# Mutating an antibody Fv against a DUF3006 protein

The target is a DUF3006 domain-containing protein from Negativicoccus succinicivorans.

Target sequence: MKPIRLVIDRQTAKWTDMVAEDETTIRLPSDWLPEGTAVNEVVTLSLQTDRQATADIAMEVMQLRCKLDAAGEKLPPHVRKKD

Starting Fv, with the heavy chain (HC) and light chain (LC) each numbered sequentially: VH: EVQLQQSGPELVQPGASVKISCKTSGYRLNGGRMHWVKQSHGKSLEWIGGIIIYFDKISYKQSFKDKATLTVDKSSSTAYMELNSLTSEDSAVYYCATISQAYWGQGTLVTVSA VL: DILLTQSPAILSVSPGERVSFSCRASQSVSDRLHWFQQRINGSPRLLIEYASDLNSGIPSRFSGSGSGTDFTLTINSVESEDIADYYCQQSESSPYTFGSGTKLEIK

The predicted pose of the binder on its target:
């Protein structure tokens, strides 16, 4: 996993806009940022796949799908099972 | 208190260059974005460009790409804009601004004599 | 480049009146539209961020609304110190552009 450096470019009580080197803008709720974060500071963004949570959700979706199939309903196409 | 102090007015001849300074105090100029803005007499504000200091990433409005050069000296906490090949069309007040443009310099008047 | 059109060019009102400034974008800027005040011989002063978020230290008589292409700055009871030019600016897309401005005059 490769962390990304972002500069905080604008921030209000609700929203924070951050920019990458290529000027890609990422908006997050300000509550999601580390405490004491301010405009013009640098943050590091890292994302990791939560394979355990994905597996748990896939099991829940499969259980719901069995209930809906027994009732004659089908899950929307965008709901997918994960490994 | 955050303050941006710009260099004083410039009276120059056509074809010359000028380098405007913007010194920050109460704020270290080491990570975020500094903007530069032109305002010709009686006209609106025009964004020239900006530098994202952490990345050393400079962006210009296309019309200023060959006119302006943006730099930063982190050790002195000073941003610079150099304007080259000056014409009467470059006569204006020039501003620096940072922290989401919440803080502005006092402006630098550049006058290019005919 | 995103064109911001401000109307009218001049607003002339009496003290205590409610006044609204219009800014229209040539394409959507979502809520990344900001408002500035500039008094004579002064630097621009940030009033509103993200269309409606009041900047620190700005009096509550100022408010902003809108999203997409149509935005409004409102002063609900104009005071003499509000005599200034008012500009909108978008930060959705580089180059960041300003509107042409609306001059507020007090009768």

Nothing here has been measured: all structures and all effects on binding are a model's predictions.

## The heavy-chain loops and their light-chain neighbours

HC N30A likely gives a better binder than the starting design. In CDR-H1, N30 has no steady contact with the target, and A30 only grazes target N40, but the pose shifts. HC Y27, G32 and T98 give up hydrogen bonds to target N40, HC R28 and L29 form backbone hydrogen bonds to it, and HC R33 settles against target D9. The benefit probably comes from reseating the loop, and the mutation is kept.

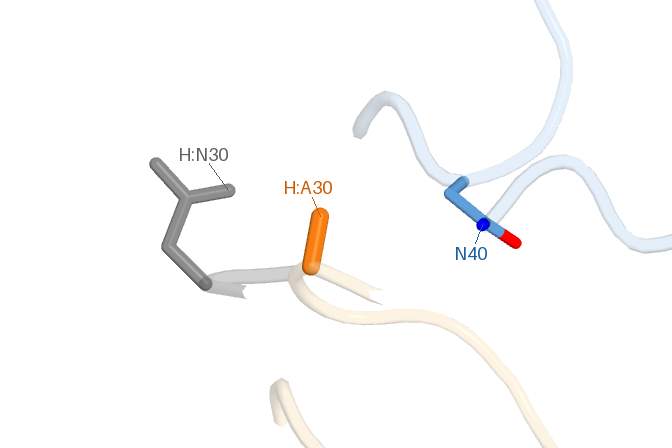
HC N30A beside target N40, with the old side chain gray, the new one orange and the target blue. The close-ups each come from a single predicted structure, whose polar contacts are dashed; the text goes by what most predictions agree on, which may be fewer bonds.

If the best design so far is edited by HC S100T, it is predicted to bind less strongly. S100, in CDR-H3, hydrogen-bonds to target D9 and rests against target R10. Threonine adds contacts with both, yet HC L29 loses its bond to target N40 and HC I52 leaves target V7. Making room for the extra methyl group may cost more elsewhere than it gains locally.

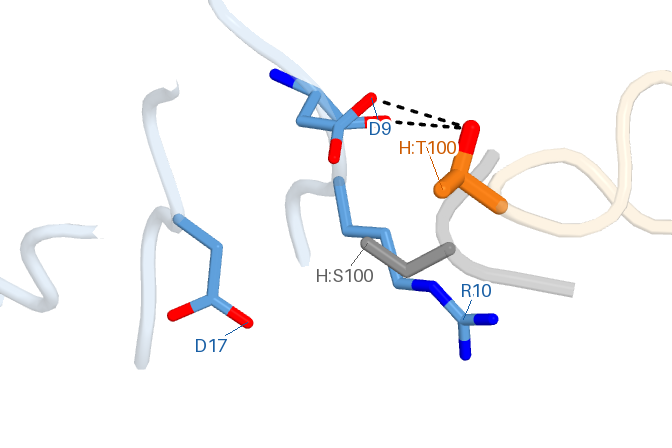
HC S100T with target D9, R10 and D17.

Introduce HC Y54K and the model gives a decline in binding. This CDR-H2 tyrosine hydrogen-bonds to target R5 and lies across target R5, V7 and V42. Lysine still reaches the valines but loses the arginine. A flexible, positive side chain is plausibly a poor substitute for a flat ring on a hydrophobic patch bordered by positive charge.

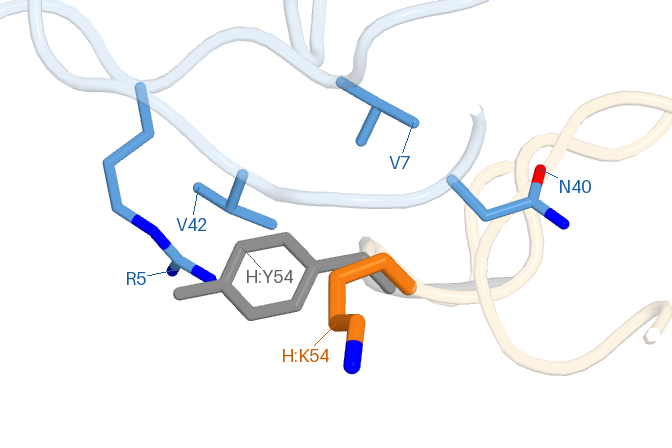
HC Y54K with target R5, V7, N40 and V42.

With HC S100R/LC Y50W installed, the Fv is expected to be an inferior binder. HC R100 trades the serine's hydrogen bond to target D9 for a salt bridge with target D17. In CDR-L2, W50 keeps the tyrosine's packing against target D17 and R27, adds a hydrogen bond to D17 and reaches target T25. However, the HC loses contacts with target V7, D9 and N40, suggesting that the added bulk disturbs the fit.

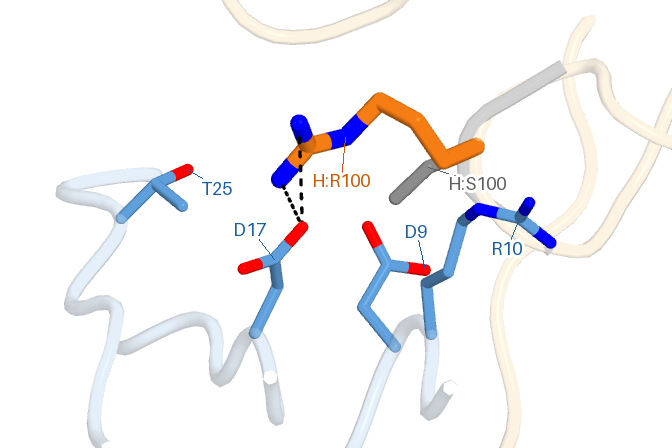
HC S100R with target D9, R10, D17 and T25.

Following HC Y54I/LC S94D, computed binding is greatly reduced. Like lysine, isoleucine at HC 54 touches target V7 and V42 but loses target R5. In CDR-L3, a serine that only brushes target E23 becomes an aspartate, bringing two negative charges together. Both the missing ring and the repulsion could contribute.

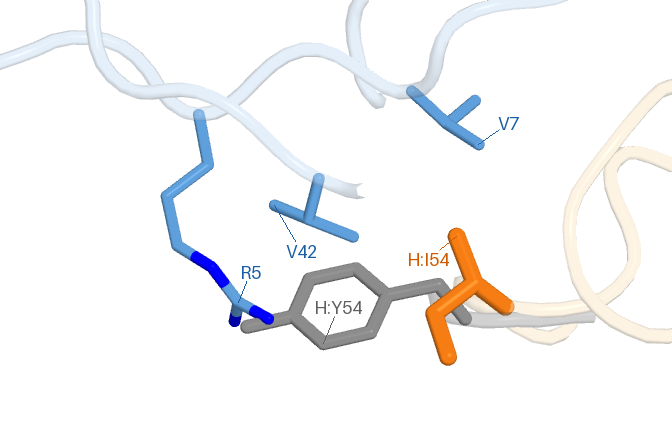
HC Y54I with target R5, V7 and V42.

HC F55L/LC Y50N likely makes a far poorer binder than the best design so far. HC F55, in CDR-H2, spans target R5, V7, A20 and E21, while LC Y50 lies against target D17 and R27. The model cannot place the mutant reliably, so its contacts are unknown. Removing two aromatic surfaces at once is a plausible cause.

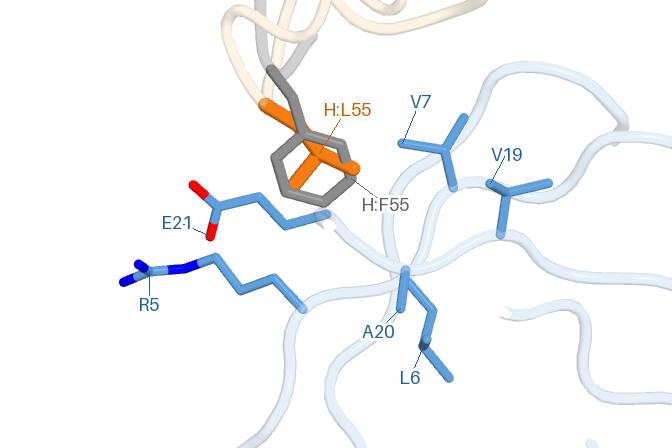
HC F55L with target R5, V7, A20, E21 and their neighbours.

If the edit is HC F55P alone, the Fv is predicted to bind much less strongly, and again no dependable pose emerges. Proline cannot cover the surface that a phenyl ring does, and it also constrains the loop backbone. Both mutants at this position fit a need for the ring, though backbone strain could contribute here.

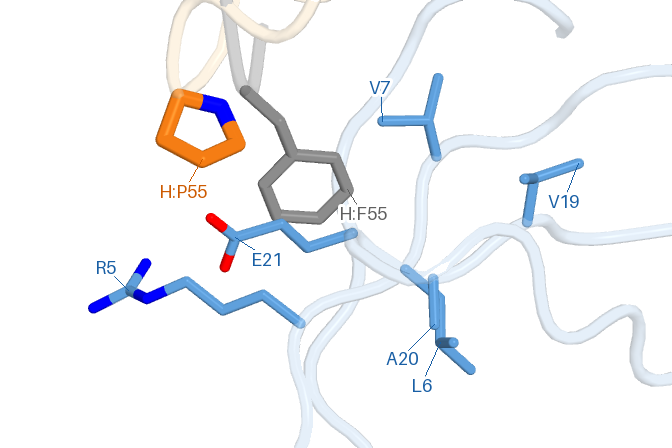
HC F55P with target R5, V7, A20, E21 and their neighbours.

## Around target D9, V19 and R27

Introduce HC R33W/I99M and the prediction is an improvement in binding. R33, in CDR-H1, forms salt bridges with target D9 and E23. Tryptophan gives these up, makes a backbone hydrogen bond with D9 and packs against target D9, V19 and E23. In CDR-H3, M99 keeps the isoleucine's contact with target V39 but not with target R10. A broad ring may suit the surface around V19 better than a charge does, despite the flanking acids, although the two mutations' effects cannot be separated. Both are carried forward.

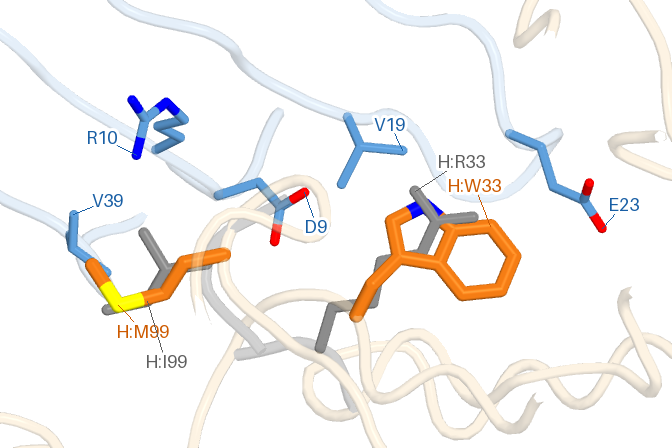
HC R33W/I99M with target D9, R10, V19, E23 and V39.

With HC W33G/D56G installed, the Fv is expected to be a far inferior binder, and it cannot be positioned with confidence. D56, in CDR-H2, has no stable target contact to lose, whereas W33 covers target D9, V19 and E23. The missing indole is the more obvious suspect, but two new glycines could also loosen the loops.

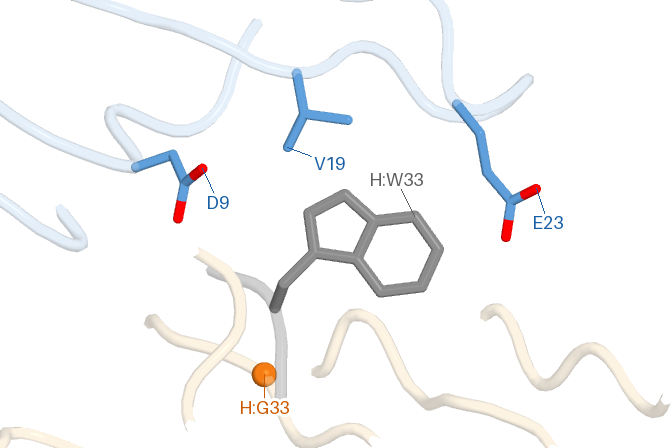
HC W33G with target D9, V19 and E23.

Following HC I52V/A102E, modelled binding is reduced. In CDR-H2, I52 touches target V19 and E23, while the shorter valine reaches only V19. Nearby HC K57 loses its hydrogen bond to the backbone of target E21. In CDR-H3, E102 adds a salt bridge to target R10, which the alanine already touches, but this apparently does not offset the pair's costs.

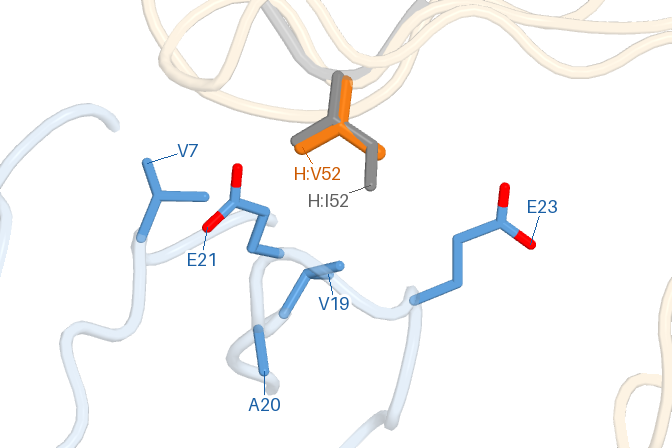
HC I52V with target V7, V19, A20, E21 and E23.

HC G31I/LC Y50K likely yields a much poorer binder than the best design so far. HC G31, in CDR-H1, makes a backbone hydrogen bond to target N40, and LC Y50 leans on target R27. The mutant has no trustworthy pose, so explanations are tentative: isoleucine may crowd the loop, and lysine may repel the arginine.

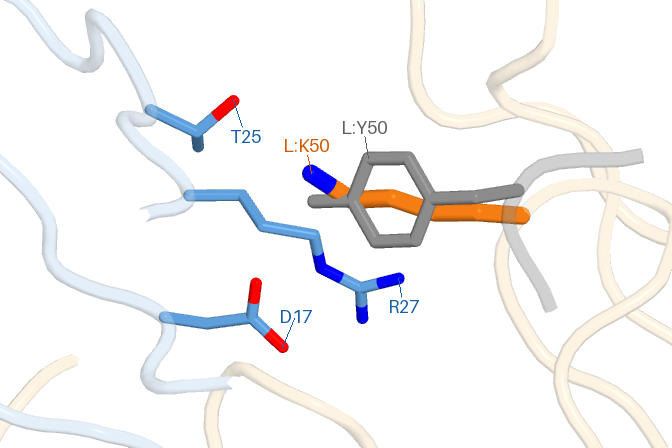
LC Y50K with target D17, T25 and R27.

If the design is edited by HC W33N/LC D53Y, it is predicted to bind far less strongly. Asparagine is probably too small to replace the tryptophan's packing, and tyrosine cannot keep the salt bridge from D53, in CDR-L2, to target R27. The modelled complex is too uncertain to show any replacement contacts.

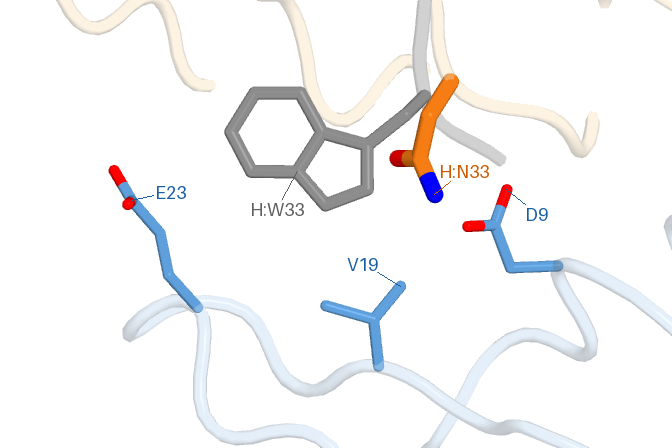
HC W33N, laid onto the earlier design's pose, with target D9, V19 and E23.

## Around the target's V39 loop and R10

Introduce HC G32P/Q101M and computed binding improves. In CDR-H1, G32 only skims target V7, D9 and N40, whereas proline packs against target D9 and V39 and may also stiffen the loop. Neither glutamine nor methionine at 101, in CDR-H3, holds a steady target contact. A few contacts lapse, including the hydrogen bond from LC Y96 to target E23. Proline offers the visible explanation, but an indirect effect of M101 cannot be excluded, and both are kept.

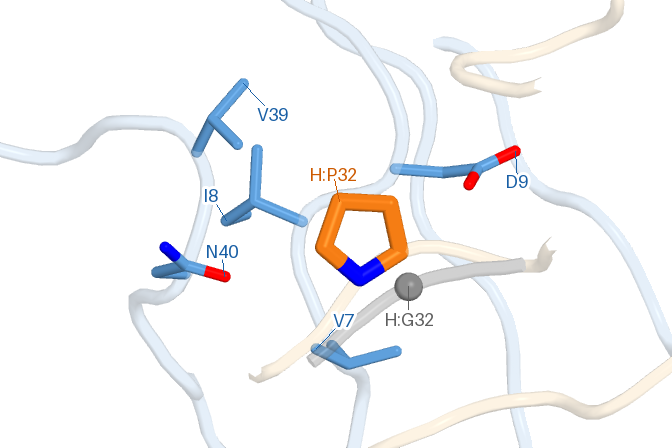
HC G32P with target V7, I8, D9, V39 and N40.

With HC W33G installed by itself, the Fv is expected to be a far weaker binder. Glycine loses the packing against target V19 and E23 and scarcely reaches target D9. HC K57 also lets go of target E21 and E23, and HC P32 leaves target V39. This mutant isolates position 33 and suggests that the indole both supplies contact surface and holds its neighbours in place.

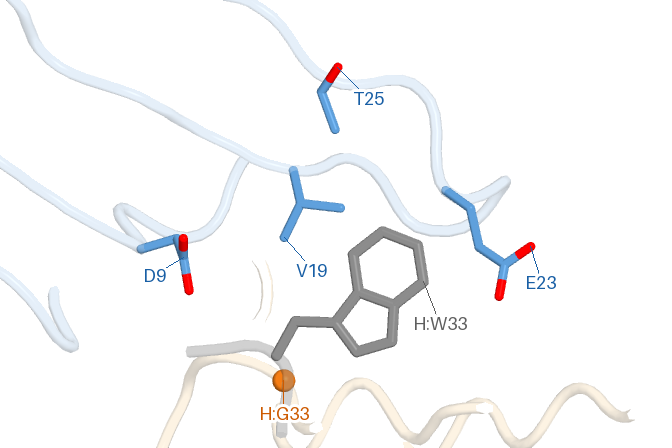
HC W33G with target D9, V19, E23 and T25.

Following HC M99Y/A102D, predicted binding drops sharply. In the best design so far, M99 touches target D9, R10 and V39, and tyrosine keeps only the last two. D102 adds a salt bridge to the alanine's contact with target R10, but HC S100 loses its backbone hydrogen bond with target D9 and its bond to target D17. Either the rigid ring or the new charge may displace CDR-H3.

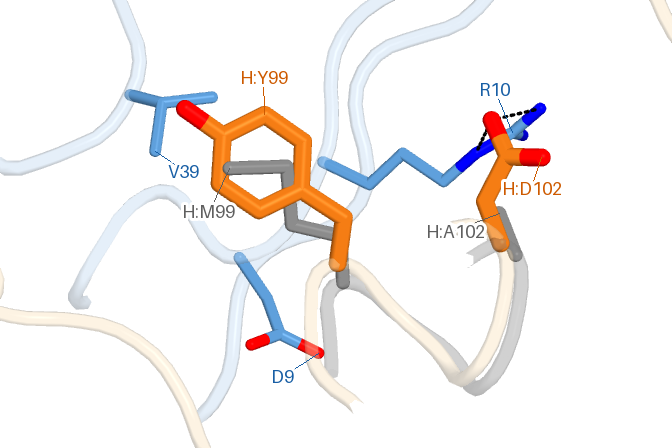
HC M99Y/A102D with target D9, R10 and V39.

HC G31R likely produces a far poorer binder than the best design so far. The glycine's backbone hydrogen bond to target N40 disappears, and arginine makes only glancing contact with target V7. HC P32, M99 and S100 lose contacts too. Consistent with the earlier mutant containing G31I, the loop seems to need glycine's small size or backbone freedom here.

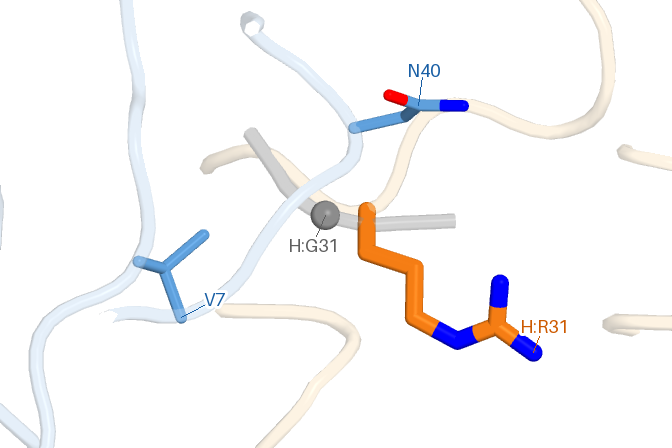
HC G31R with target V7 and N40.

If the Fv carries HC Y54G/S59I, it is predicted to bind much less strongly. Glycine abandons the tyrosine's packing against target V7 and V42. Also in CDR-H2, I59 touches target E23 but cannot hydrogen-bond to it as serine does. The backbone bonds from HC R28 and G31 to target N40 vanish as well, so the disruption appears to spread into CDR-H1.

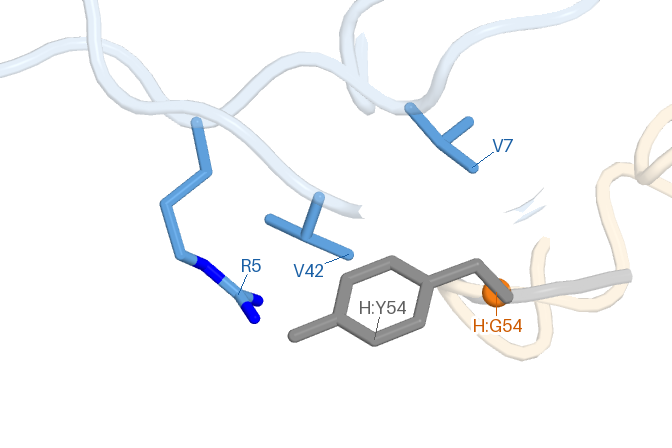
HC Y54G with target R5, V7 and V42.

Introduce LC E49Q and the model shows essentially no shift in binding. This framework glutamate forms salt bridges with target R10 and R27 but sits close to the negative charge of target D17. Glutamine hydrogen-bonds to both arginines, so lost attraction and relieved repulsion may roughly cancel. E49 is retained.

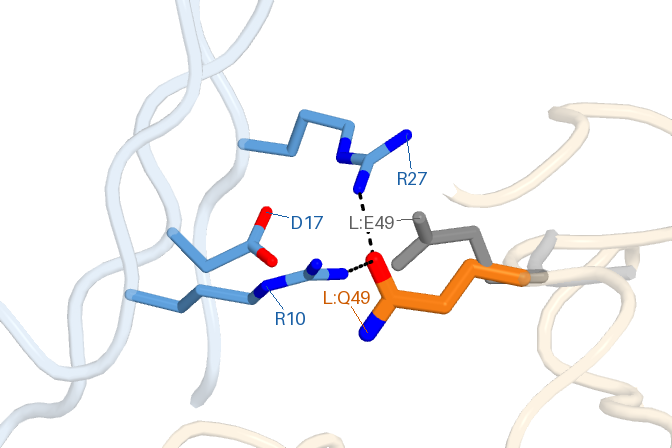
LC E49Q with target R10, D17 and R27.

## The whole interface

The best design overall carries HC N30A/G32P/R33W/I99M/Q101M. It is predicted to bind far better than the starting Fv, with moderate confidence in the modelled interface.

Final sequence: VH: EVQLQQSGPELVQPGASVKISCKTSGYRLAGPWMHWVKQSHGKSLEWIGGIIIYFDKISYKQSFKDKATLTVDKSSSTAYMELNSLTSEDSAVYYCATMSMAYWGQGTLVTVSA VL: DILLTQSPAILSVSPGERVSFSCRASQSVSDRLHWFQQRINGSPRLLIEYASDLNSGIPSRFSGSGSGTDFTLTINSVESEDIADYYCQQSESSPYTFGSGTKLEIK

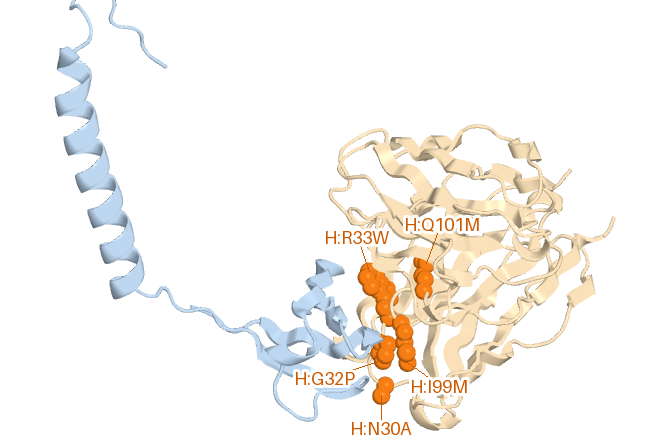
The final complex, with the target pale blue, the binder pale orange and side chains that differ from the start as orange spheres.

The predictions favor aromatic and hydrophobic packing across the target's strands. The clearest case is tryptophan at HC 33, over target V19 and E23, with HC I52 alongside. They also favor tyrosine at HC 54 against target V7 and V42, and phenylalanine at HC 55 across target R5, V7, A20 and E21. Near target V39 and N40, the preferred CDR-H1 is compact, with alanine at 30, glycine at 31 and proline at 32, and holds N40 through backbone hydrogen bonds. Around target D9 and R10, the best design uses a flexible methionine at HC 99 and a small, hydrogen-bonding serine at HC 100, although M99, like P32, is only introduced as part of a pair.

Polar contacts complete the modelled site: HC K57 and S59 meet target E23, LC D53 pairs with target R27 beside the ring of LC Y50, and LC 49 accepts glutamate or glutamine. The predictions argue against removing the interface aromatics or enlarging HC 31 or 100. They also give no support to adding salt bridges at the expense of existing contacts, since every mutant that gains one at HC 100 or 102, each with a second mutation, is computed to bind less well.